# Shaping a minibinder against a hydrogenase maturation protease

A phenylalanine stood on a helix of the target, in a site that mixed oily side chains with charged ones. That target was the hydrogenase maturation protease of a Hadesarchaea archaeon, and facing it was a 63-residue minibinder.

Target: MNKSKLVIGMGNTLLKDEGVGVRCVEYLRSSGLNEGIKLVDGATLGFDLLEEMKGFEKVVIVDAVDMGKEPGYIAGFDAEQILSLSSGKKFSLHEIGLVDVIQVGKRIGYNFSNVRIVGIQPSEVSLGDSLSETVTKKLPALAERVLKEINNQKGE

Starting binder: GPTPEEIGERLVAAIHRAGGEEKRVLQQVLKYVAFGEYEEAMRLAPDPDLKRMMLEVHRRASQ

The predicted pose of the binder on its target:
Amino acid sequence: MNKSKLVIGMGNTLLKDEGVGVRCVEYLRSSGLNEGIKLVDGATLGFDLLEEMKGFEKVVIVDAVDMGKEPGYIAGFDAEQILSLSSGKKFSLHEIGLVDVIQVGKRIGYNFSNVRIVGIQPSEVSLGDSLSETVTKKLPALAERVLKEINNQKGE
Amino acid sequence: GPTPEEIGERLVAAIHRAGGEEKRVLQQVLKYVAFGEYEEAMRLAPDPDLKRMMLEVHRRASQ
């Protein structure tokens, strides 16, 4: 099967809900809901995300996003919208997040027009290797939204 | 002459192949290049060819 569609789960699975992107990819894989879609655990990729995205027609990135909404709220974004939500990021050597990849990528000529981000508002961001109860209950809805975005031809 | 995009692509490829401390340094260099901080990028960059490319881009921007 040709895999022209990519879903990347981002986040830190040691910080509870910050790992939700990775957990969503695990959920999709274990549920068999990934026909025709390449699933990638993006937790440690950093700028390797730029290489991973090459050659795909459509990319969805799943991540915890602080939207100022109630915990478990799910929304979709394009890359510019994600940059608008952030306050700007100082250089850091410890962690390369979604905002860093988009900012740096755009400045060195990468195109993000085929990239959608599906975000979920975290409930708990503390040391722990499992999602909060609130976000865990939202995993099926999150996965459904990811599938809707990656299969959506509206952005053509 | 070299462009910021060409330097960025070389750095992304190098980061993909690297591990450990070399990878961390290259990621910092890429951040500096992306934000036009070529003096800092050249200080950290391990590769003389990359340094030369950065210098050329830096000089053209000052014209």
């Amino acid at each position: 099967m040709n895999k022209s569609k990519l879903v990347i789960g981002m986040g830190n699975t040691l910080l509870k809900d910050e790992g939700v992107g990775v957990r969503c990819v695990e959920y999709l894989r274990s549920s068999g809901l990934n026909e025709g879609i390449k699933l990638v655990d993006g937790a440690t990729l950093g700028f390797d995300l730029l290489e991973e995205m090459k050659g795909f027609e459509k990319v969805v990135i799943v991540d915890a996003v602080d939207m100022g909404k109630e915990p478990g709220y799910i929304a979709g974004f394009d890359a510019e919208q994600i940059l608008s939500l952030s306050s700007g990021k100082k250089f850091s050597l410890h962690e390369i997040g979604l905002v860093d990849v988009i900012q740096v990528g755009k400045r060195i000529g990468y195109n993000f027009s085929n990239v959608r981000i599906v975000g979920i508002q975290p409930s708990e961001v503390s040391l722990g290797d499992s999602l909060s109860e609130t976000v865990t209950k939202k995993l099926p809805a999150l996965a459904e939204r990811v599938l809707k975005e990656i299969n959506n031809q509206k952005g053509e | 002459g070299p462009t910021p995009e060409e330097i960025g692509e070389r750095l992304v490829a190098a980061i993909h192949r690297a591990g450990g401390e070399e990878k961390r340094v290259l990621q910092q260099v890429l951040k500096y290049v992306a934000f036009g901080e070529y003096e800092e990028a050249m200080r950290l960059a391990p590769d003389p060819d990359l340094k030369r490319m950065m210098l050329e881009v830096h000089r053209r921007a000052s014209q």

Every structure and effect here came from computational prediction, not measurement.

The binder's second helix lay across that phenylalanine, target Phe47, while its first helix reached target Leu50, Glu51 and Ile108. Each round edited the running best. Throughout, edited residues are the binder's, and the partners they touch are the target's.

## Round 1

The first edits were Gln28→Ile + Phe35→Ile, on the second helix. Gln28 had touched target Leu93, and Phe35 had touched Phe91, Gln103 and Arg107. The predicted effect was strongly negative. Ile28 kept its partner, but Ile35 held only Phe91, perhaps lacking the ring's reach.

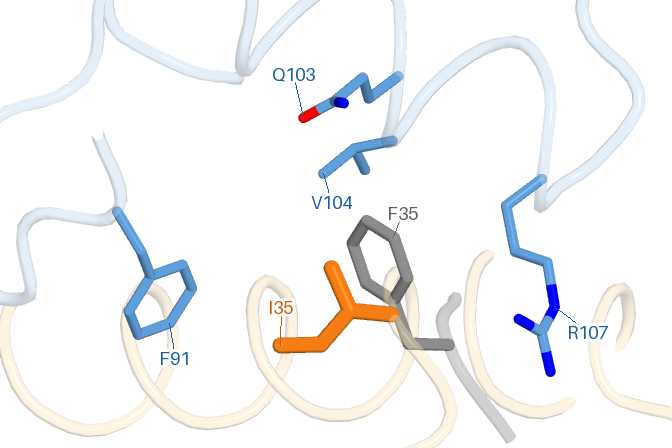
Phe35→Ile near target Phe91, Gln103 and Arg107, with the old side chain gray, the new orange and the target blue. Here and below, any dashes link polar atoms that lie close in one sampled model; the text goes by what most predictions agree on, which may be fewer bonds.

## Round 2

Tyr32→Ile + Ala34→Trp replaced a ring resting on target Phe91 and a methyl tucked against Val104 and Arg107. A large negative effect was predicted. No reliable pose emerged, possibly because tryptophan could not fit.

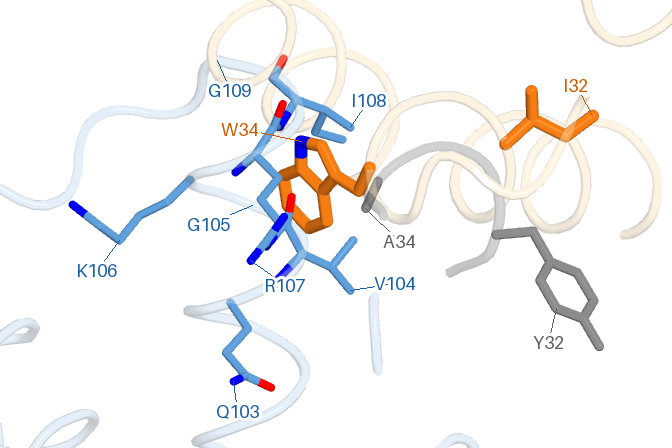
Tyr32→Ile + Ala34→Trp, overlaid on the earlier pose, near target Val104 and Arg107.

## Round 3

Next came Gln27→Ser + Lys31→His. Both old residues had touched target Phe47; Gln27 also met Ile96, while Lys31 met Phe91 and hydrogen-bonded to Ser92's backbone. The predicted effect was positive, and this became the running best.

Ser27 kept Phe47, and His31 kept Phe91. Elsewhere, binder Ile15 and His16 reached target Asp48, and binder Lys23 bonded to Thr44's backbone, although binder Phe35 lost Phe91 and Gln103. Shorter side chains may have let the helices settle differently, but neither edit could be credited alone.

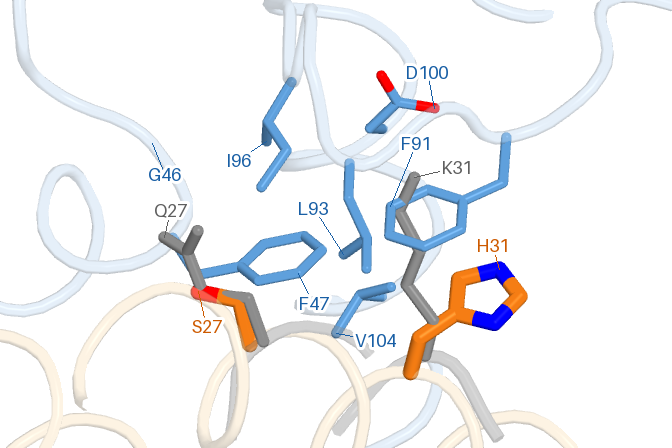
Gln27→Ser + Lys31→His near target Phe47, Phe91 and Ile96.

## Round 4

Ser27→Tyr + Ala34→Lys enlarged two small residues, one against target Phe47, the other against Val104 and Arg107. The predicted effect was sharply negative. The binder could not be placed reliably, suggesting crowding at either site.

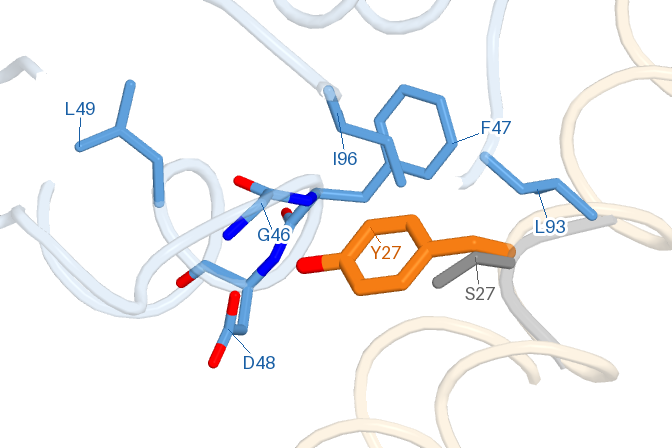
Ser27→Tyr, overlaid on the earlier pose, near target Phe47.

## Round 5

Ala34→Arg + Phe35→Trp changed neighbors that both touched target Arg107. In prediction, the effect was large and negative. The pose became uncertain; added bulk, or positive charge beside that arginine, could have been responsible.

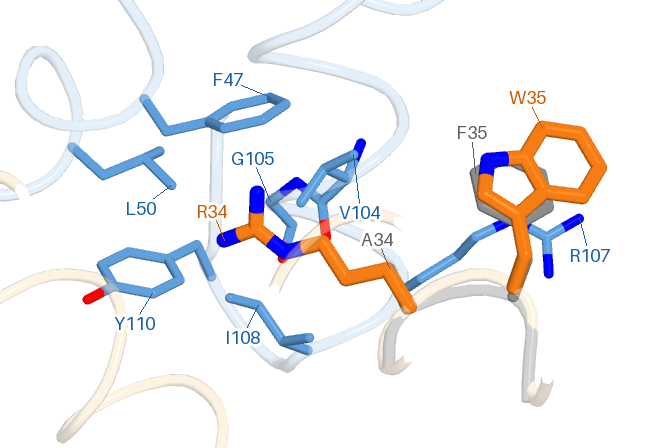
Ala34→Arg + Phe35→Trp, overlaid on the earlier pose, near target Val104 and Arg107.

## Round 6

Pro4→Ala + Ala34→Leu altered a first-helix proline grazing target Ile108 and the alanine against Val104 and Arg107. The predicted effect was strongly negative. No dependable pose remained. Leucine suited oily surroundings chemically but was perhaps too big.

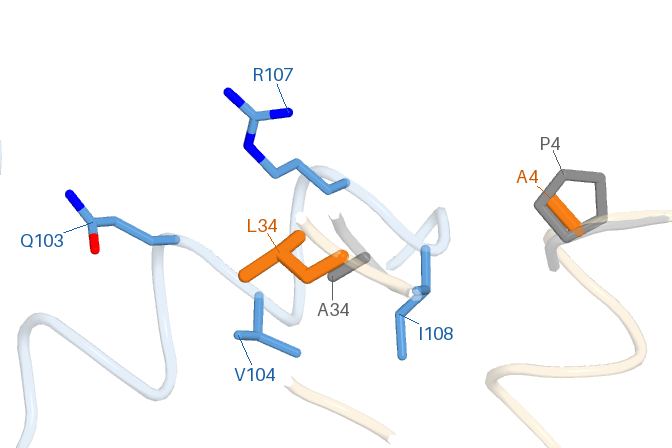
Pro4→Ala + Ala34→Leu, overlaid on the earlier pose, near target Val104 and Ile108.

## Round 7

Before Glu5→Gln + Lys23→His, the glutamate had leaned on target Ile108, while the lysine had formed a salt bridge with Asp48 and bonded to Thr44's backbone. The predicted effect was negative. Gln5 kept its contact, but His23 only brushed Asp48, probably being too short and too weakly charged to replace lysine.

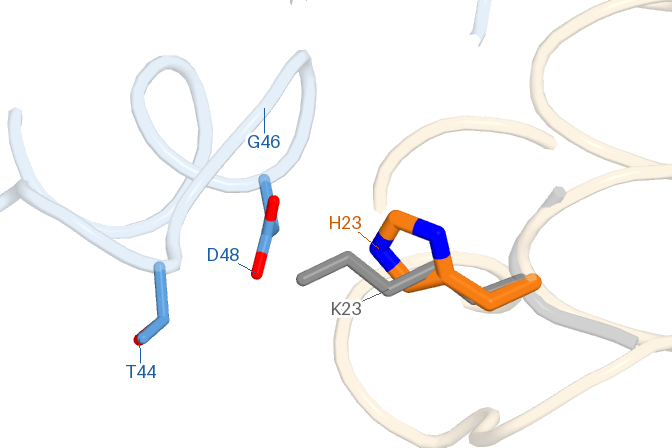
Lys23→His near target Thr44 and Asp48.

## Round 8

Gly8→Val + Ala34→Glu added bulk where glycine had skimmed target Ile108 and alanine had met Val104 and Arg107. The predicted effect was heavily negative. With no trustworthy pose, crowding was only a plausible explanation.

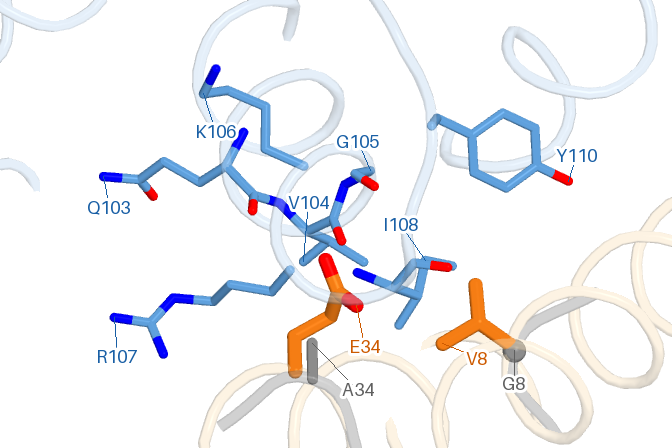
Gly8→Val + Ala34→Glu, overlaid on the earlier pose, near target Val104, Arg107 and Ile108.

## Round 9

Glu9→Arg + Lys23→Arg changed residues salt-bridged to target Lys54 and Asp48, respectively. The predicted effect was about neutral, and the running best stayed. Arg23 preserved lysine's bonds, consistent with positive charge mattering there. Arg9 lost its bridge but lay against target Tyr110, which may have compensated.

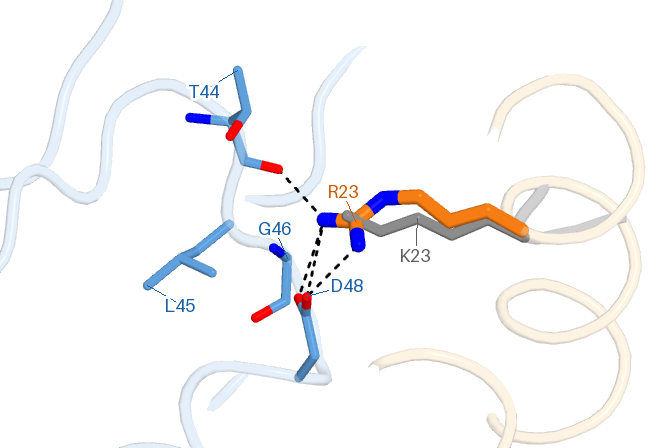
Lys23→Arg near target Thr44 and Asp48.

## Round 10

Gly8→Ala + Glu9→Val replaced the glycine near target Ile108 and the glutamate paired with Lys54. A strongly negative effect was predicted. Ala8 pressed on Ile108, Val9 found no steady partner, and binder Glu5 and Val12 lost contacts. Even a methyl may have displaced the first helix, though the missing salt bridge could also have mattered.

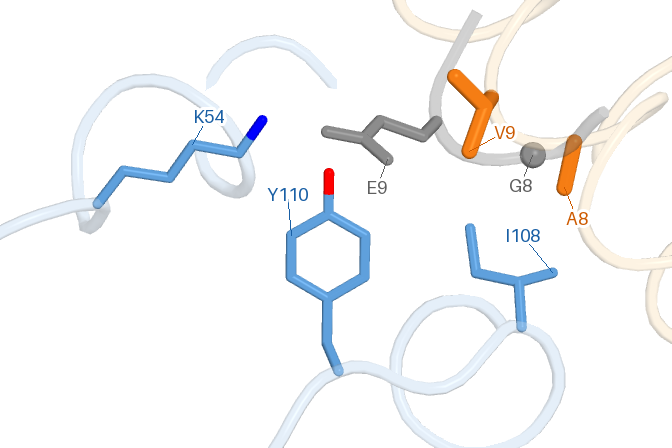
Gly8→Ala + Glu9→Val near target Lys54, Ile108 and Tyr110.

## Round 11

Pro4→Arg + Ala45→Val changed the proline grazing target Ile108 and a loop residue with no steady partner. The predicted effect was positive, and both edits joined the running best.

Arg4 hydrogen-bonded to target Arg107's backbone, while Val45 still had no steady partner. Binder Ile15 and His16 stopped packing against Asp48, and binder Lys23 lost its Thr44 bond. The new hydrogen bond may have anchored the first helix, although an indirect contribution from valine remained possible.

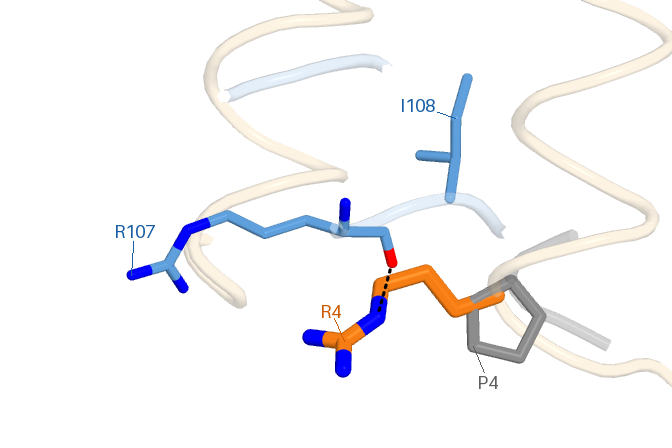
Pro4→Arg near target Arg107 and Ile108.

## Round 12

Gly8→Leu + Lys23→Ile replaced the glycine beside target Ile108 and the lysine bridging to Asp48. The predicted effect was steeply negative. No convincing pose formed; isoleucine could not pair with an acid, and leucine probably lacked room.

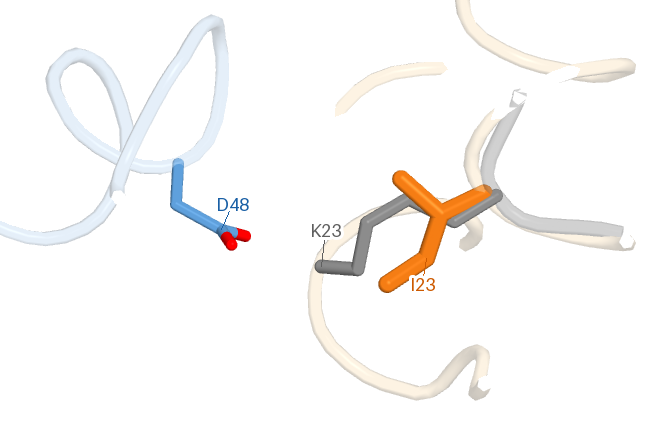
Lys23→Ile, overlaid on the earlier pose, near target Asp48.

## Round 13

In His16→Lys + Ser27→Leu, the histidine had hydrogen-bonded to target Asp48 and touched Glu51, while the serine had met Phe47. The predicted effect was large and negative. The pose was unresolved. Lysine seemed compatible with acidic neighbors, so suspicion fell tentatively on leucine's branched bulk.

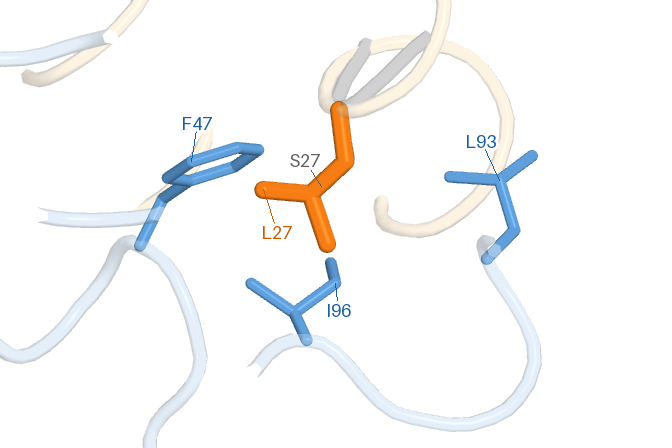
Ser27→Leu, overlaid on the earlier pose, near target Phe47, Leu93 and Ile96.

## Round 14

Ala34→Gly + Phe35→Val shrank both residues lying against target Arg107. The predicted effect was strongly negative. The binder had no reliable placement, perhaps because packing was lost or glycine loosened the helix.

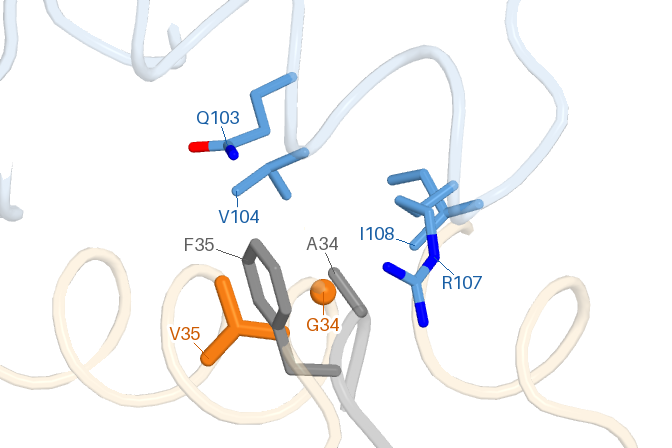
Ala34→Gly + Phe35→Val near target Val104 and Arg107.

## Round 15

Gly8→Met + His16→Tyr enlarged first-helix residues, one beside target Ile108, the other touching Asp48 and Glu51. The effect was predicted to be sharply negative. Without a credible pose, crowding by methionine could not be separated from losing histidine's hydrogen bond.

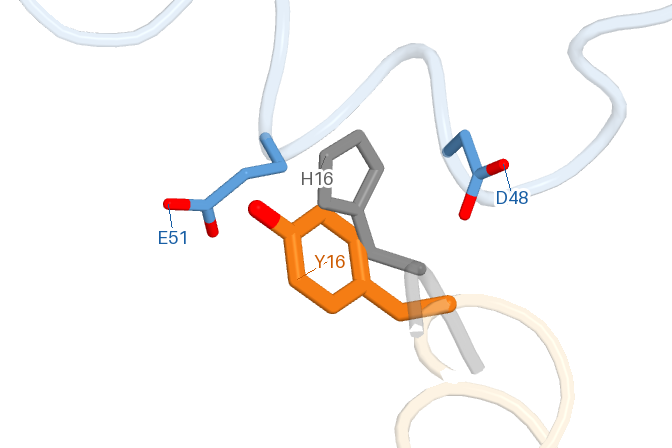
His16→Tyr near target Asp48 and Glu51.

## Round 16

His31→Glu + Phe35→Leu replaced rings resting on target Phe91 and Arg107, respectively. The predicted effect was negative. Glu31 shifted to Phe47 and Leu35 to Phe91. Placing an acid against an oily ring, or leaving Arg107, may have been costly.

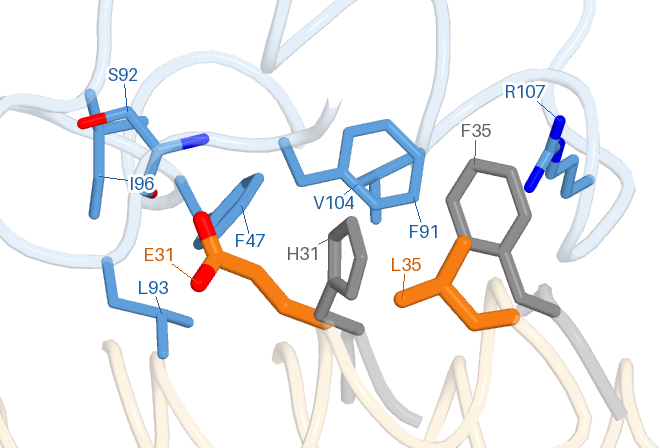
His31→Glu + Phe35→Leu near target Phe47, Phe91 and Arg107.

## Round 17

Glu5→Gln + Ala34→Val changed the glutamate on target Ile108 and Gly109 and the alanine on Val104 and Arg107. The predicted effect was heavily negative. Val34 kept both partners, but Gln5 lost Gly109 and binder Val12 lost Tyr110. Gln5 had accompanied a milder setback in round 7, hinting that valine's bulk mattered.

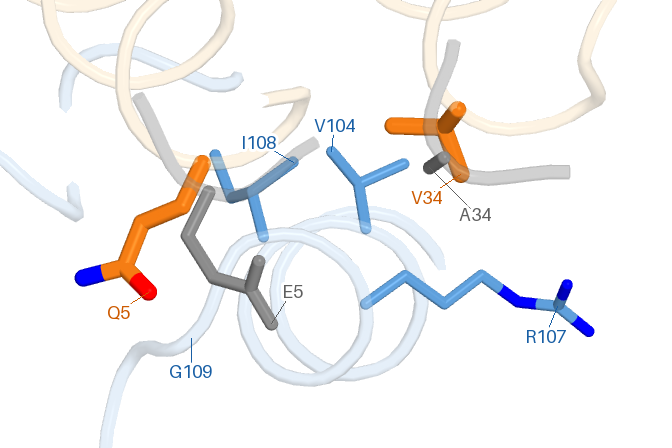
Glu5→Gln + Ala34→Val near target Val104, Arg107, Ile108 and Gly109.

## Round 18

Glu9→Tyr + Val12→Asp replaced the partner of target Lys54 and a valine nestled against Leu50 and Tyr110. A large negative effect was predicted. Tyr9 touched Tyr110, and Asp12 hydrogen-bonded to it. However, Asp12 sat against oily Leu50 and near like-charged Glu51, probably a poor home for an acid.

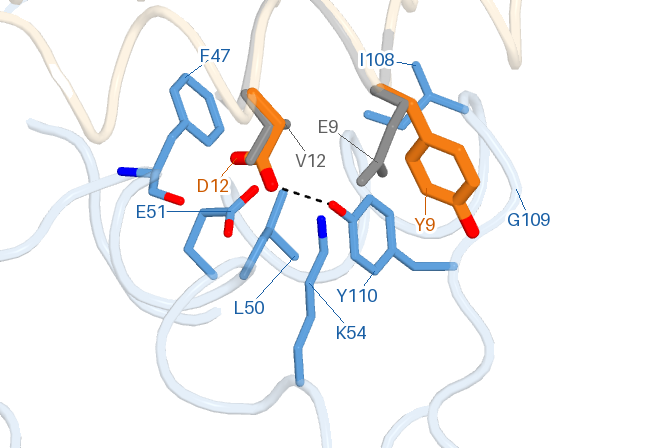
Glu9→Tyr + Val12→Asp near target Leu50, Glu51, Lys54 and Tyr110.

## What this target wanted

The overall best came from round 11 and carried Pro4→Arg + Gln27→Ser + Lys31→His + Ala45→Val. It was predicted to be far better than the start, with a confidently modelled interface.

Final binder: GPTREEIGERLVAAIHRAGGEEKRVLSQVLHYVAFGEYEEAMRLVPDPDLKRMMLEVHRRASQ

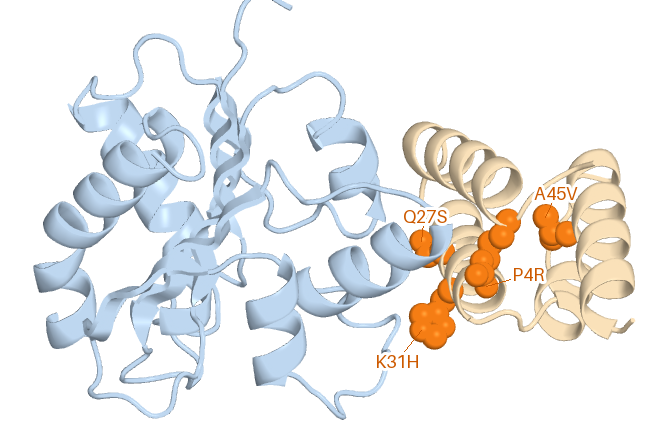
The final complex, with the target pale blue, the binder pale orange and side chains differing from the start as orange spheres.

The predictions favored a close-fitting, oily center. Binder Leu30, never edited, lay against target Phe47, Val104 and Ile108; binder Ile15 met Phe47; and binder Val12 met Leu50 and Tyr110. Around these, the binder fared best with small residues at Gly8, Ser27 and Ala34, and with rings at His31 and Phe35, facing target Phe91 and Arg107.

Among polar contacts, the predictions favored a long, positive side chain at binder position 23 for target Asp48, which binder His16 also bonded. Binder Arg4 reached target Arg107's backbone, while the salt bridge from binder Glu9 appeared replaceable.

They argued against enlarging binder Gly8, replacing Ala34 with anything larger or smaller, putting bulky hydrophobic residues at position 27, shrinking Phe35, or placing an acid at position 12. Because every edit had a companion, each of these preferences remained an inference.